The target, a DUF1905 domain-containing protein from a Bacteroidota bacterium: MSQKKFKAKMINAGGGGMFLKVPYDVEKEYGKKNMIPVNVTFDGEPYRGSIVNMGDGPCLIILKAIREKIGKQEGDTVSITVEHDIAPRKVELPTEIKSLLNKNKSEKEYFNSIAFSHQKEYVKWITDAKREETKTARLEKMLMMLKEKKKNPTMK

The starting binder, a 68-residue minibinder: DAAEKFLERFEKDMDKARGKPKEFKEKAYKYFKEYVRDIADEADESVQDRMQDKVDELDAEMERLARQ

Modelled complex:
């Protein structure tokens, strides 16, 4: 699929957030209506974001960190390139978690079925353990939580 | 923090509107507008991941309803 290039003025969303209107038919181009993952450049500054529709057509969010890098503000024109990002989001699993799940098929199936953010929370909880004893205990707890169909790994 | 409270409201309200296509769409637009306006600039990676997850779920639901 080809890259799209256009220029658009930065618009204030009614608070501090800024967006730019996307001037082409995104459903025709990408087959999705909302929250379309894209690799963009704003004045050449790379950013991985999404095309969203707030009810008034497709737009791109331009984050404060990006606005500061390119030195632009509300009303300024930004040069934009867009490419559809079709790569699936996936969580990198450490060997310990891979081994645990490979030995426990039911729990592996459940883990693979929960959302990316929850998978990432489980992995981060395990890798944040500084001691091997803590990591081992968390791996055992993770397996128990998955058996109980829990999406949230943190219990405090 | 404000981003966590936003996500909790978003998830709750979209779940409550799940059987109601017109209300569902209107609420989704309302929350996308609020996200862009007030939340996105300060959202950390966790918030962004959860927002994307919920949107992916919503897109699947809307496609399912459109096939009916």
């Amino acid at each position: 699929m080809s890259q799209k290039k256009f220029k658009a003025k930065m618009i204030n969303a009614g608070g501090g957030g800024m967006f730019l209107k996307v001037p082409y038919d995104v459903e025709k181009e990408y087959g999705k209506k909302n929250m379309i993952p894209v690799n963009v450049t704003f004045d050449g500054e790379p950013y991985r974001g999404s095309i969203v529709n707030m009810g008034d057509g497709p737009c791109l969010i331009i984050l404060k960190a990006i606005r500061e890098k390119i030195g632009k503000q509300e009303g300024d024109t930004v040069s934009i390139t867009v490419e559809h990002d079709i790569a699936p989001r996936k969580v990198e699993l450490p060997t310990e978690i891979k081994s645990l799940l490979n030995k426990n098929k039911s729990e592996k199936e459940y883990f693979n079925s929960i959302a990316f953010s929850h998978q990432k929370e489980y992995v981060k909880w395990i890798t944040d353990a500084k001691r091997e004893e803590t990591k081992t205990a968390r791996l055992e707890k993770m397996l128990m939580m998955l058996k109980e169909k829990k999406k949230n790994p943190t219990m405090k | 923090d404000a981003a966590e409270k936003f996500l909790e409201r978003f998830e709750k309200d979209m779940d409550k509107a799940r059987g109601k296509p017109k209300e569902f769409k209107e609420k989704a637009y309302k929350y996308f507008k609020e996200y862009v306006r007030d939340i996105a600039d300060e959202a950390d990676e966790s918030v962004q991941d959860r927002m994307q997850d919920k949107v992916d779920e919503l897109d699947a639901e809307m496609e399912r309803l459109a096939r009916q």

The binder met the target with its second and third helices. Helix 2 lay across a hydrophobic patch formed by the target's Phe19, Met54 and Ile61, beside a glycine-rich loop running from Ala13 to Gly17. Helix 3 faced the target's Met35, Ser117 and positively charged Lys32, Arg89 and Lys120. Every structure and outcome here was predicted by a model, and none was measured.

The first design changed Phe32 to Ile, Lys33 to Phe and Val47 to Ile. Phe32 had rested on the target's Asn34 and Lys33 on its Met54, while Val47 had no steady partner. The predicted grip was tighter, and this became the current lead. Ile32 reached the target's Met35, Val52 and Met54, and Phe33 added Ala13. Better hydrophobic packing probably helped, though no mutation was tested alone.

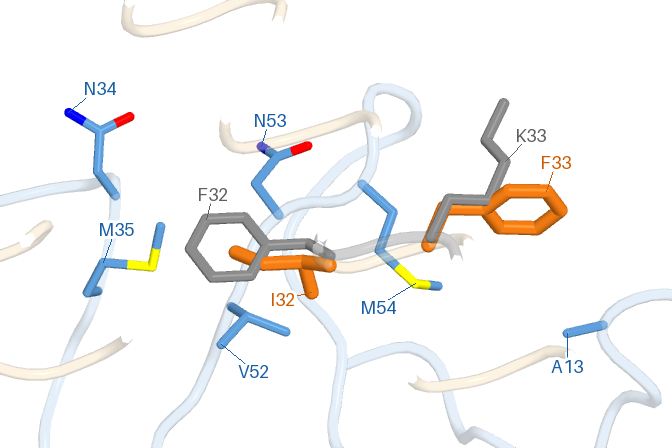
Phe32 to Ile and Lys33 to Phe near the target's Met35, Val52 and Met54, with old side chains gray, new ones orange and target residues blue. Only one of the repeated predictions is pictured each time, with dashes for its possible hydrogen bonds; a bond that most other predictions lack is treated as absent in the text.

Next came Tyr29 to Lys, Val36 to Ile and Arg37 to Lys. Tyr29 had hydrogen-bonded to the target's Asn34 and lain along Asn53 to Gly55, Val36 had occupied the hydrophobic patch, and Arg37 had lined the glycine-rich loop. Predicted affinity was about level, so the current lead stayed. Lys29 gave up the target's Asn34 and Asn53, but the other two conservative replacements kept their contacts, including a backbone hydrogen bond to its Gly17.

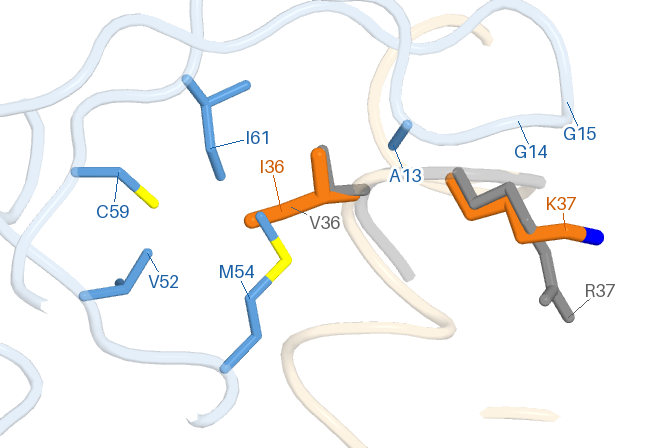
Val36 to Ile and Arg37 to Lys near the target's Ala13, Gly15, Met54 and Ile61.

Another design combined Lys27 to Thr, Tyr29 to Lys and Gln48 to Pro. Of these, only Tyr29 had held steady contacts, while Gln48 had grazed the target's Leu63. It was modelled to bind much like the current lead and was set aside. Lys29 still lay along the target's Asn53 to Gly55, suggesting that a long side chain could stand in for the ring.

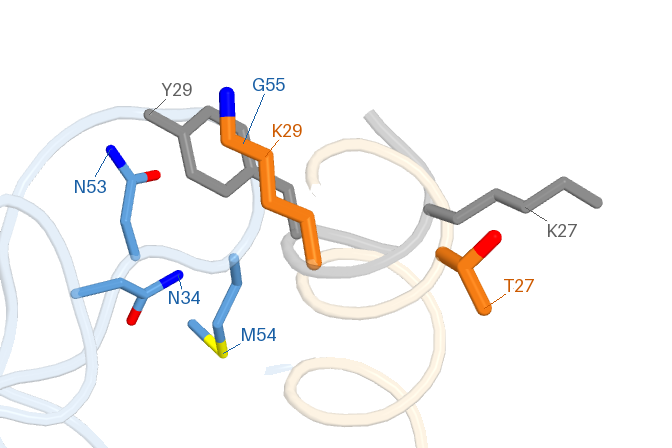
Tyr29 to Lys and Lys27 to Thr, with the target's Asn34 and Asn53 to Gly55.

Arg37 to Met, Ala40 to Leu and Asp53 to Arg followed. Arg37 had lined the loop, Ala40 had brushed the target's Ile61 and Leu63, and Asp53 had paired with its Arg89 and hydrogen-bonded to Ser117. Computed affinity came out far behind, with no reliable docking arrangement. Placing an arginine opposite the target's Arg89 may have turned attraction into repulsion, but the other mutations could also have contributed.

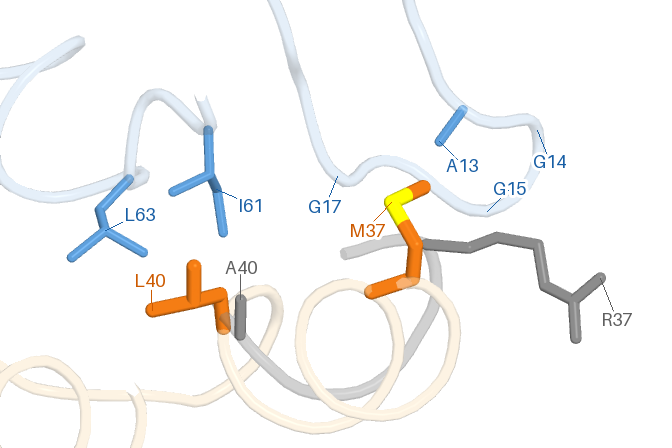
Arg37 to Met and Ala40 to Leu, overlaid on the earlier pose beside the target's Ala13, Gly17, Ile61 and Leu63.

The next design took Val36 to Gln, Asp49 to Asn and Leu58 to Val. Val36 had sat in the hydrophobic patch, Asp49 had formed salt bridges with the target's Arg89 and Lys120, and Leu58 had touched its Met35. The predicted grip was far looser. Gln36 lost the target's Met54, Asn49 lost both salt bridges, and Val58 hardly reached Met35. Burying a polar amide among greasy side chains was a plausible cost.

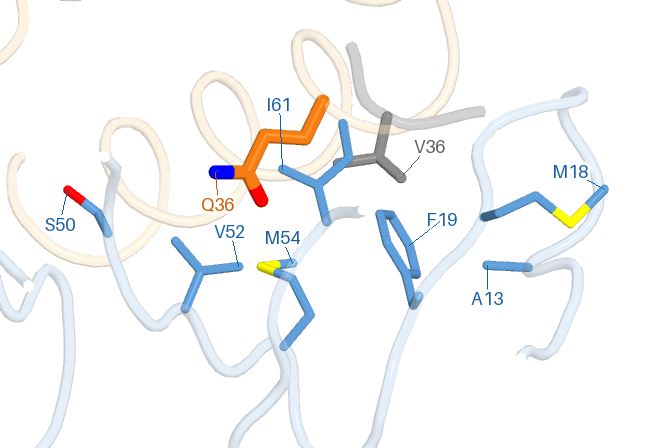
Val36 to Gln among the target's Phe19, Met54 and Ile61.

Then came Ala28 to Gly, Tyr29 to Asn and Ala40 to Pro. Tyr29 had engaged the target's Asn34 and Asn53 to Gly55, while neither alanine had made firm contact. The model predicted a large loss of affinity and could not place the binder with confidence. Glycine loosens helices and proline interrupts their hydrogen bonds, so helix 2 itself may have suffered.

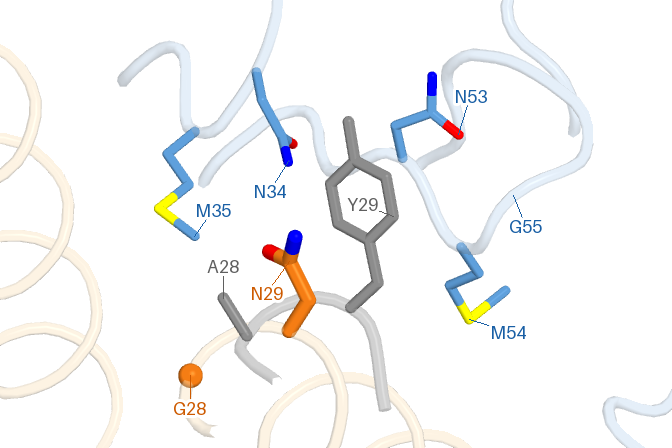
Tyr29 to Asn and Ala28 to Gly near the target's Asn34, Met35 and Met54.

Phe24 to Tyr, Tyr29 to Lys and Ile32 to Gly were tried together. Phe24 had no steady partner, Tyr29 had lain along the target's Asn53 to Gly55, and Ile32 had nestled against its Met35, Val52 and Met54. The result was a much weaker predicted binder. Gly32 only skimmed the surface, and Lys29 kept just the target's Gly55. Since Lys29 had been tolerated twice, the missing isoleucine side chain was the likeliest cause.

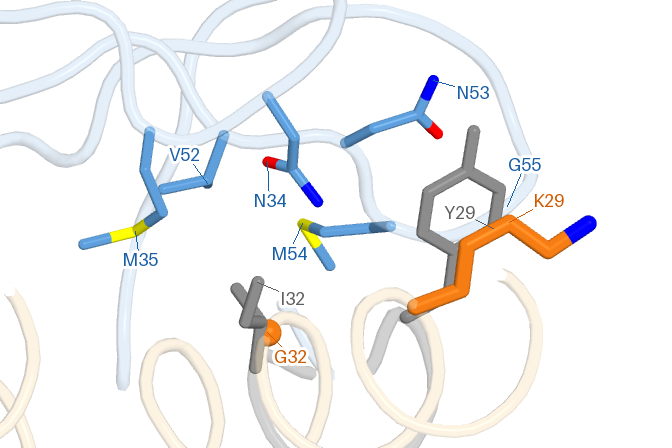
Tyr29 to Lys and Ile32 to Gly, with the target's Met35, Val52, Met54 and Gly55.

The following design changed Tyr29 to Phe, Phe33 to His and Asp53 to Ser. The two rings had flanked the target's Met54, and Asp53 had linked its Arg89 and Ser117. Predicted affinity came out behind the current lead. Phe29 lost the hydrogen bond to the target's Asn34, while His33 gained one to the Ala13 backbone. Ser53 kept a hydrogen bond to the target's Ser117 but lacked the charge to pair with Arg89, probably the more important loss.

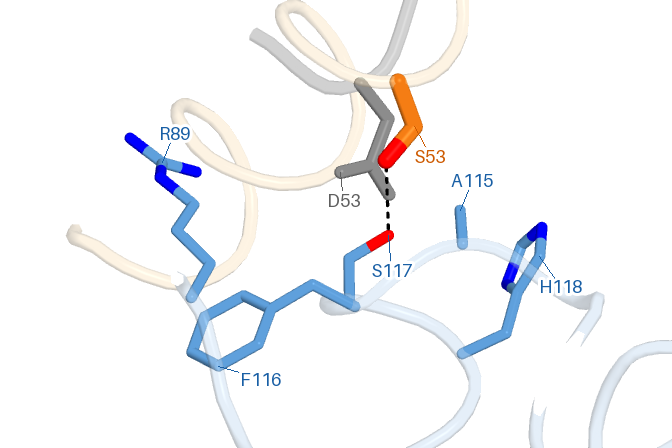
Asp53 to Ser beside the target's Arg89 and Ser117.

Ala28 to Trp, Ser46 to Tyr and Asp49 to Gln came next. Ala28 had no steady partner, Ser46 had grazed the target's Glu121, and Asp49 had bridged its Arg89 and Lys120. The modelled grip was about unchanged, and the current lead stayed. Trp28 reached the target's Asn34 and Met35, while Tyr46 and Gln49 made no lasting contact. Either Asp49's salt bridges were dispensable or the new packing offset their loss.

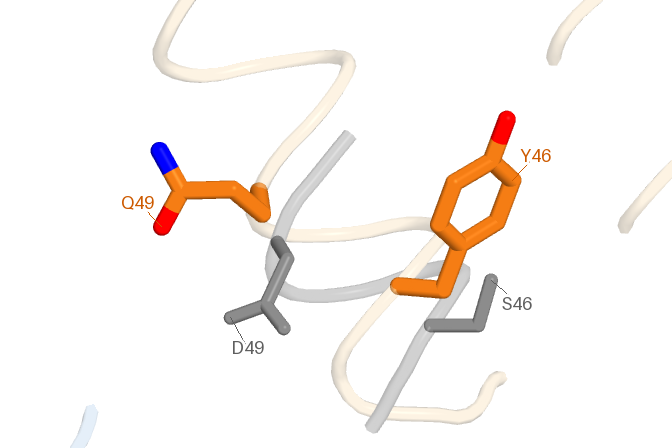
Asp49 to Gln and Ser46 to Tyr, with the old binder overlaid on the new pose and no target residue near enough to draw.

Another design carried Ala28 to Gly, Arg37 to Leu and Gln52 to Thr. Ala28 had been free of steady contacts, Arg37 had lined the loop, and Gln52 had hydrogen-bonded to the target's Ser50. Predicted affinity fell steeply. Leu37 lost the loop packing and the backbone bond to the target's Gly17, and Thr52 lost the bond to Ser50. Both may have been too short, and Gly28 may have loosened the helix.

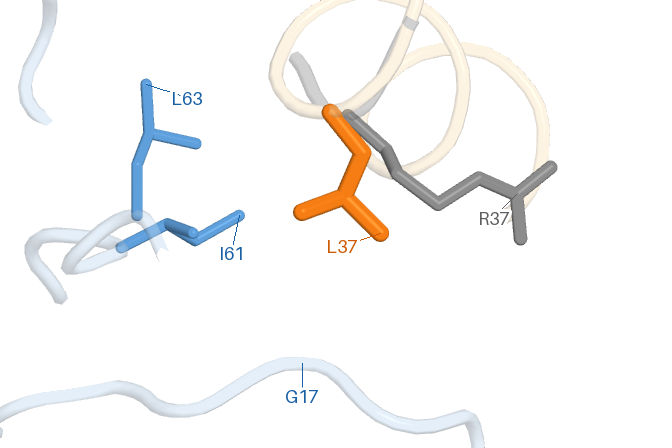
Arg37 to Leu near the target's Gly17, Ile61 and Leu63, with the old binder overlaid on the new pose.

Asp41, Asp49 and Asp53 then each went to Tyr, and Asp59 to Ile. Between them, these acids had formed salt bridges with the target's Arg67, Arg89, Lys120 and Lys32. The binder was predicted to be far weaker, with no dependable placement. Bulky, uncharged side chains presumably suited this positive surface poorly.

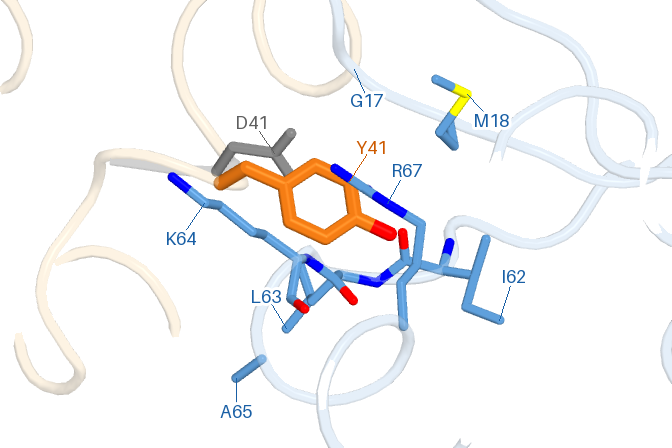
Asp41 to Tyr, overlaid on the earlier pose beside the target's Leu63, Lys64 and Arg67.

Next were Ala28 to Leu, Tyr29 to Lys and Phe33 to Lys. Ala28 had no steady partner, Tyr29 had touched the target's Asn34 and Asn53 to Gly55, and Phe33 its Ala13 and Met54. Computed affinity came out ahead, making this the current lead. Leu28 settled against the target's Asn34 and Met35, both lysines kept Met54, and the binder's Arg50 gained a salt bridge to the target's Glu121. The added contacts may have helped, although Trp28 had reached the same spot without a net gain. Position 33 evidently did not need a ring.

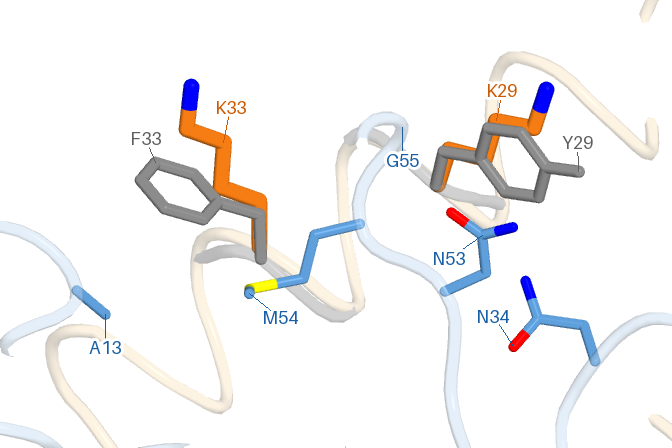
Tyr29 to Lys and Phe33 to Lys near the target's Ala13, Asn34, Met54 and Gly55.

Arg37 to Lys, Asp41 to Glu and Asp53 to Glu preserved every charge. Arg37 had lined the loop, Asp41 had held the target's Lys64 backbone and Arg67, and Asp53 its Arg89 and Ser117. The predicted grip was looser. Lys37 and Glu41 kept most of those contacts, but Glu53 lost the salt bridge to the target's Arg89. Its extra carbon may have misplaced the charge.

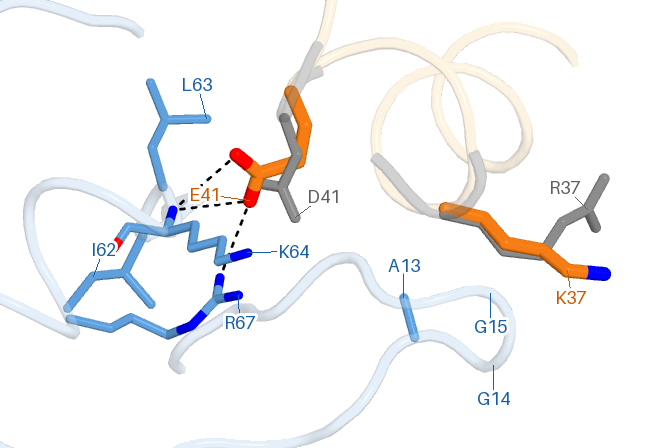
Asp41 to Glu and Arg37 to Lys, with the target's Ala13, Gly14, Lys64 and Arg67.

The next design changed Lys29 to Glu, Val36 to Ile and Gln52 to Asn. Lys29 had touched the target's Met54 and Gly55, Val36 its Met54 and Ile61, and Gln52 its Met35, Pro37 and Ser50. Predicted affinity was on a par with the current lead, which stayed. Glu29 kept the same partners, suggesting that charge mattered little there. Ile36 added the target's Ala13 and Phe19, while Asn52 retained only the Ser50 hydrogen bond.

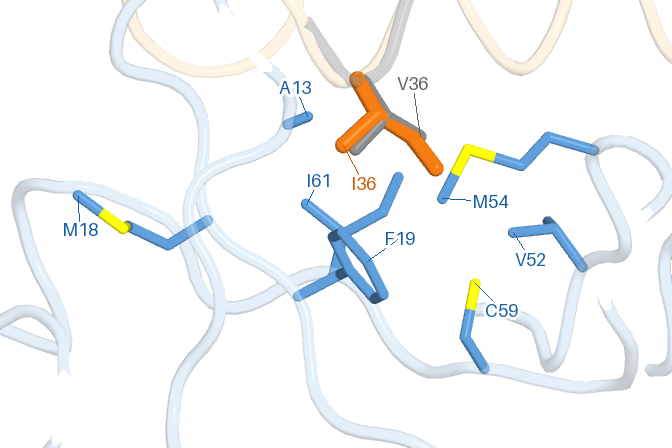
Val36 to Ile among the target's Ala13, Phe19, Met54 and Ile61.

Arg37 to Gln, Asp41 to Gln and Glu42 to Ile followed. Arg37 had lined the loop, Asp41 had held the target's Lys64 and Arg67, and Glu42 had brushed its Lys64. This gave a weaker predicted binder. Gln37 kept only the target's Ala13, Gln41 lost both its salt bridge and its hydrogen bond, and Ile42 found no partner. The end of helix 2 had probably lost its anchors.

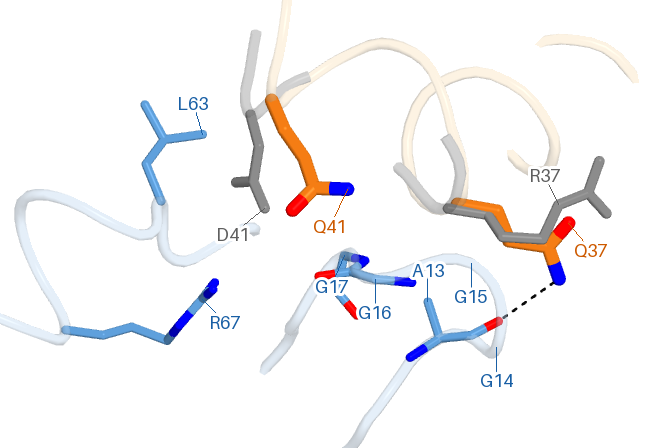
Arg37 to Gln and Asp41 to Gln beside the target's Ala13 to Gly17 loop and Arg67.

Another design combined Glu11 to Leu, Lys25 to Glu, Glu45 to Pro and Asp59 to Glu. Glu11 had no steady partner, Lys25 had sat near the target's like-charged Lys33, Glu45 had paired with its Lys120, and Asp59 had grazed its Lys32. Predicted affinity came out ahead, and this became the current lead. Glu25 formed a salt bridge with the target's Lys33 and Glu59 with its Lys32, while Leu11 and Pro45 made no steady contact. Turning repulsion into attraction probably helped, though the four mutations were never separated.

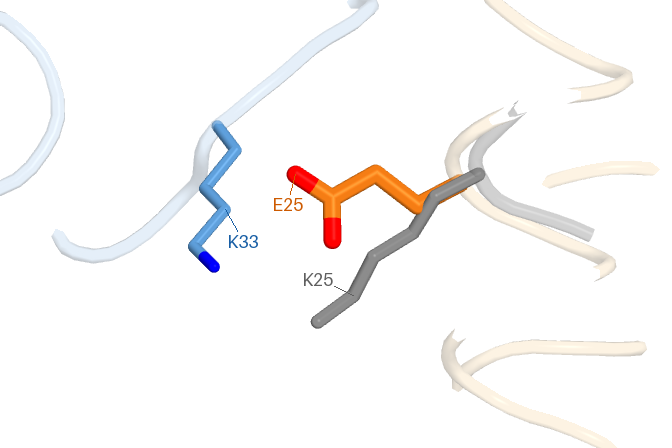
Lys25 to Glu opposite the target's Lys33.

That design was the best overall, with a confidently modelled interface and far better predicted binding than the start. It carried Leu11, Glu25, Leu28, Lys29, Ile32, Pro45, Ile47 and Glu59, with position 33 back at its original lysine.

The final sequence: DAAEKFLERFLKDMDKARGKPKEFEEKLKKYIKEYVRDIADEADPSIQDRMQDKVDELEAEMERLARQ

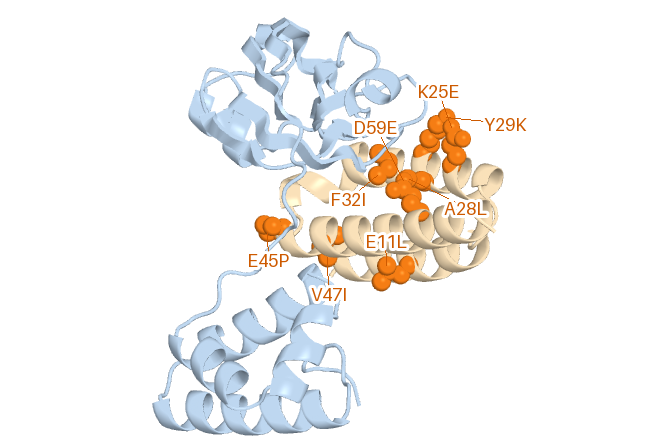
The final complex, with the target pale blue, the binder pale orange and side chains that differ from the start as orange spheres.

For this target, the predictions favored a hydrophobic center ringed by matched charges. At the center, they favored Ile at binder position 32 and Val or Ile at 36, against the target's Met35, Val52, Met54 and Ile61, with room for Leu at 28. Positions 29 and 33 accepted varied long side chains, while 37 did best with Arg or Lys along the glycine-rich loop.

Around the rim, they favored an acid at binder position 41 for the target's Arg67, Asp specifically at 53 for its Arg89 and Ser117, and Glu at 25 and 59 for its Lys33 and Lys32. Gln or Asn at 52 kept the hydrogen bond to the target's Ser50. Since mutations always came in groups, the warnings are inferences: avoid glycine or proline within helix 2, a polar residue at 36, an uncharged one at 37, and stripping away the acids that face the target's positive charges.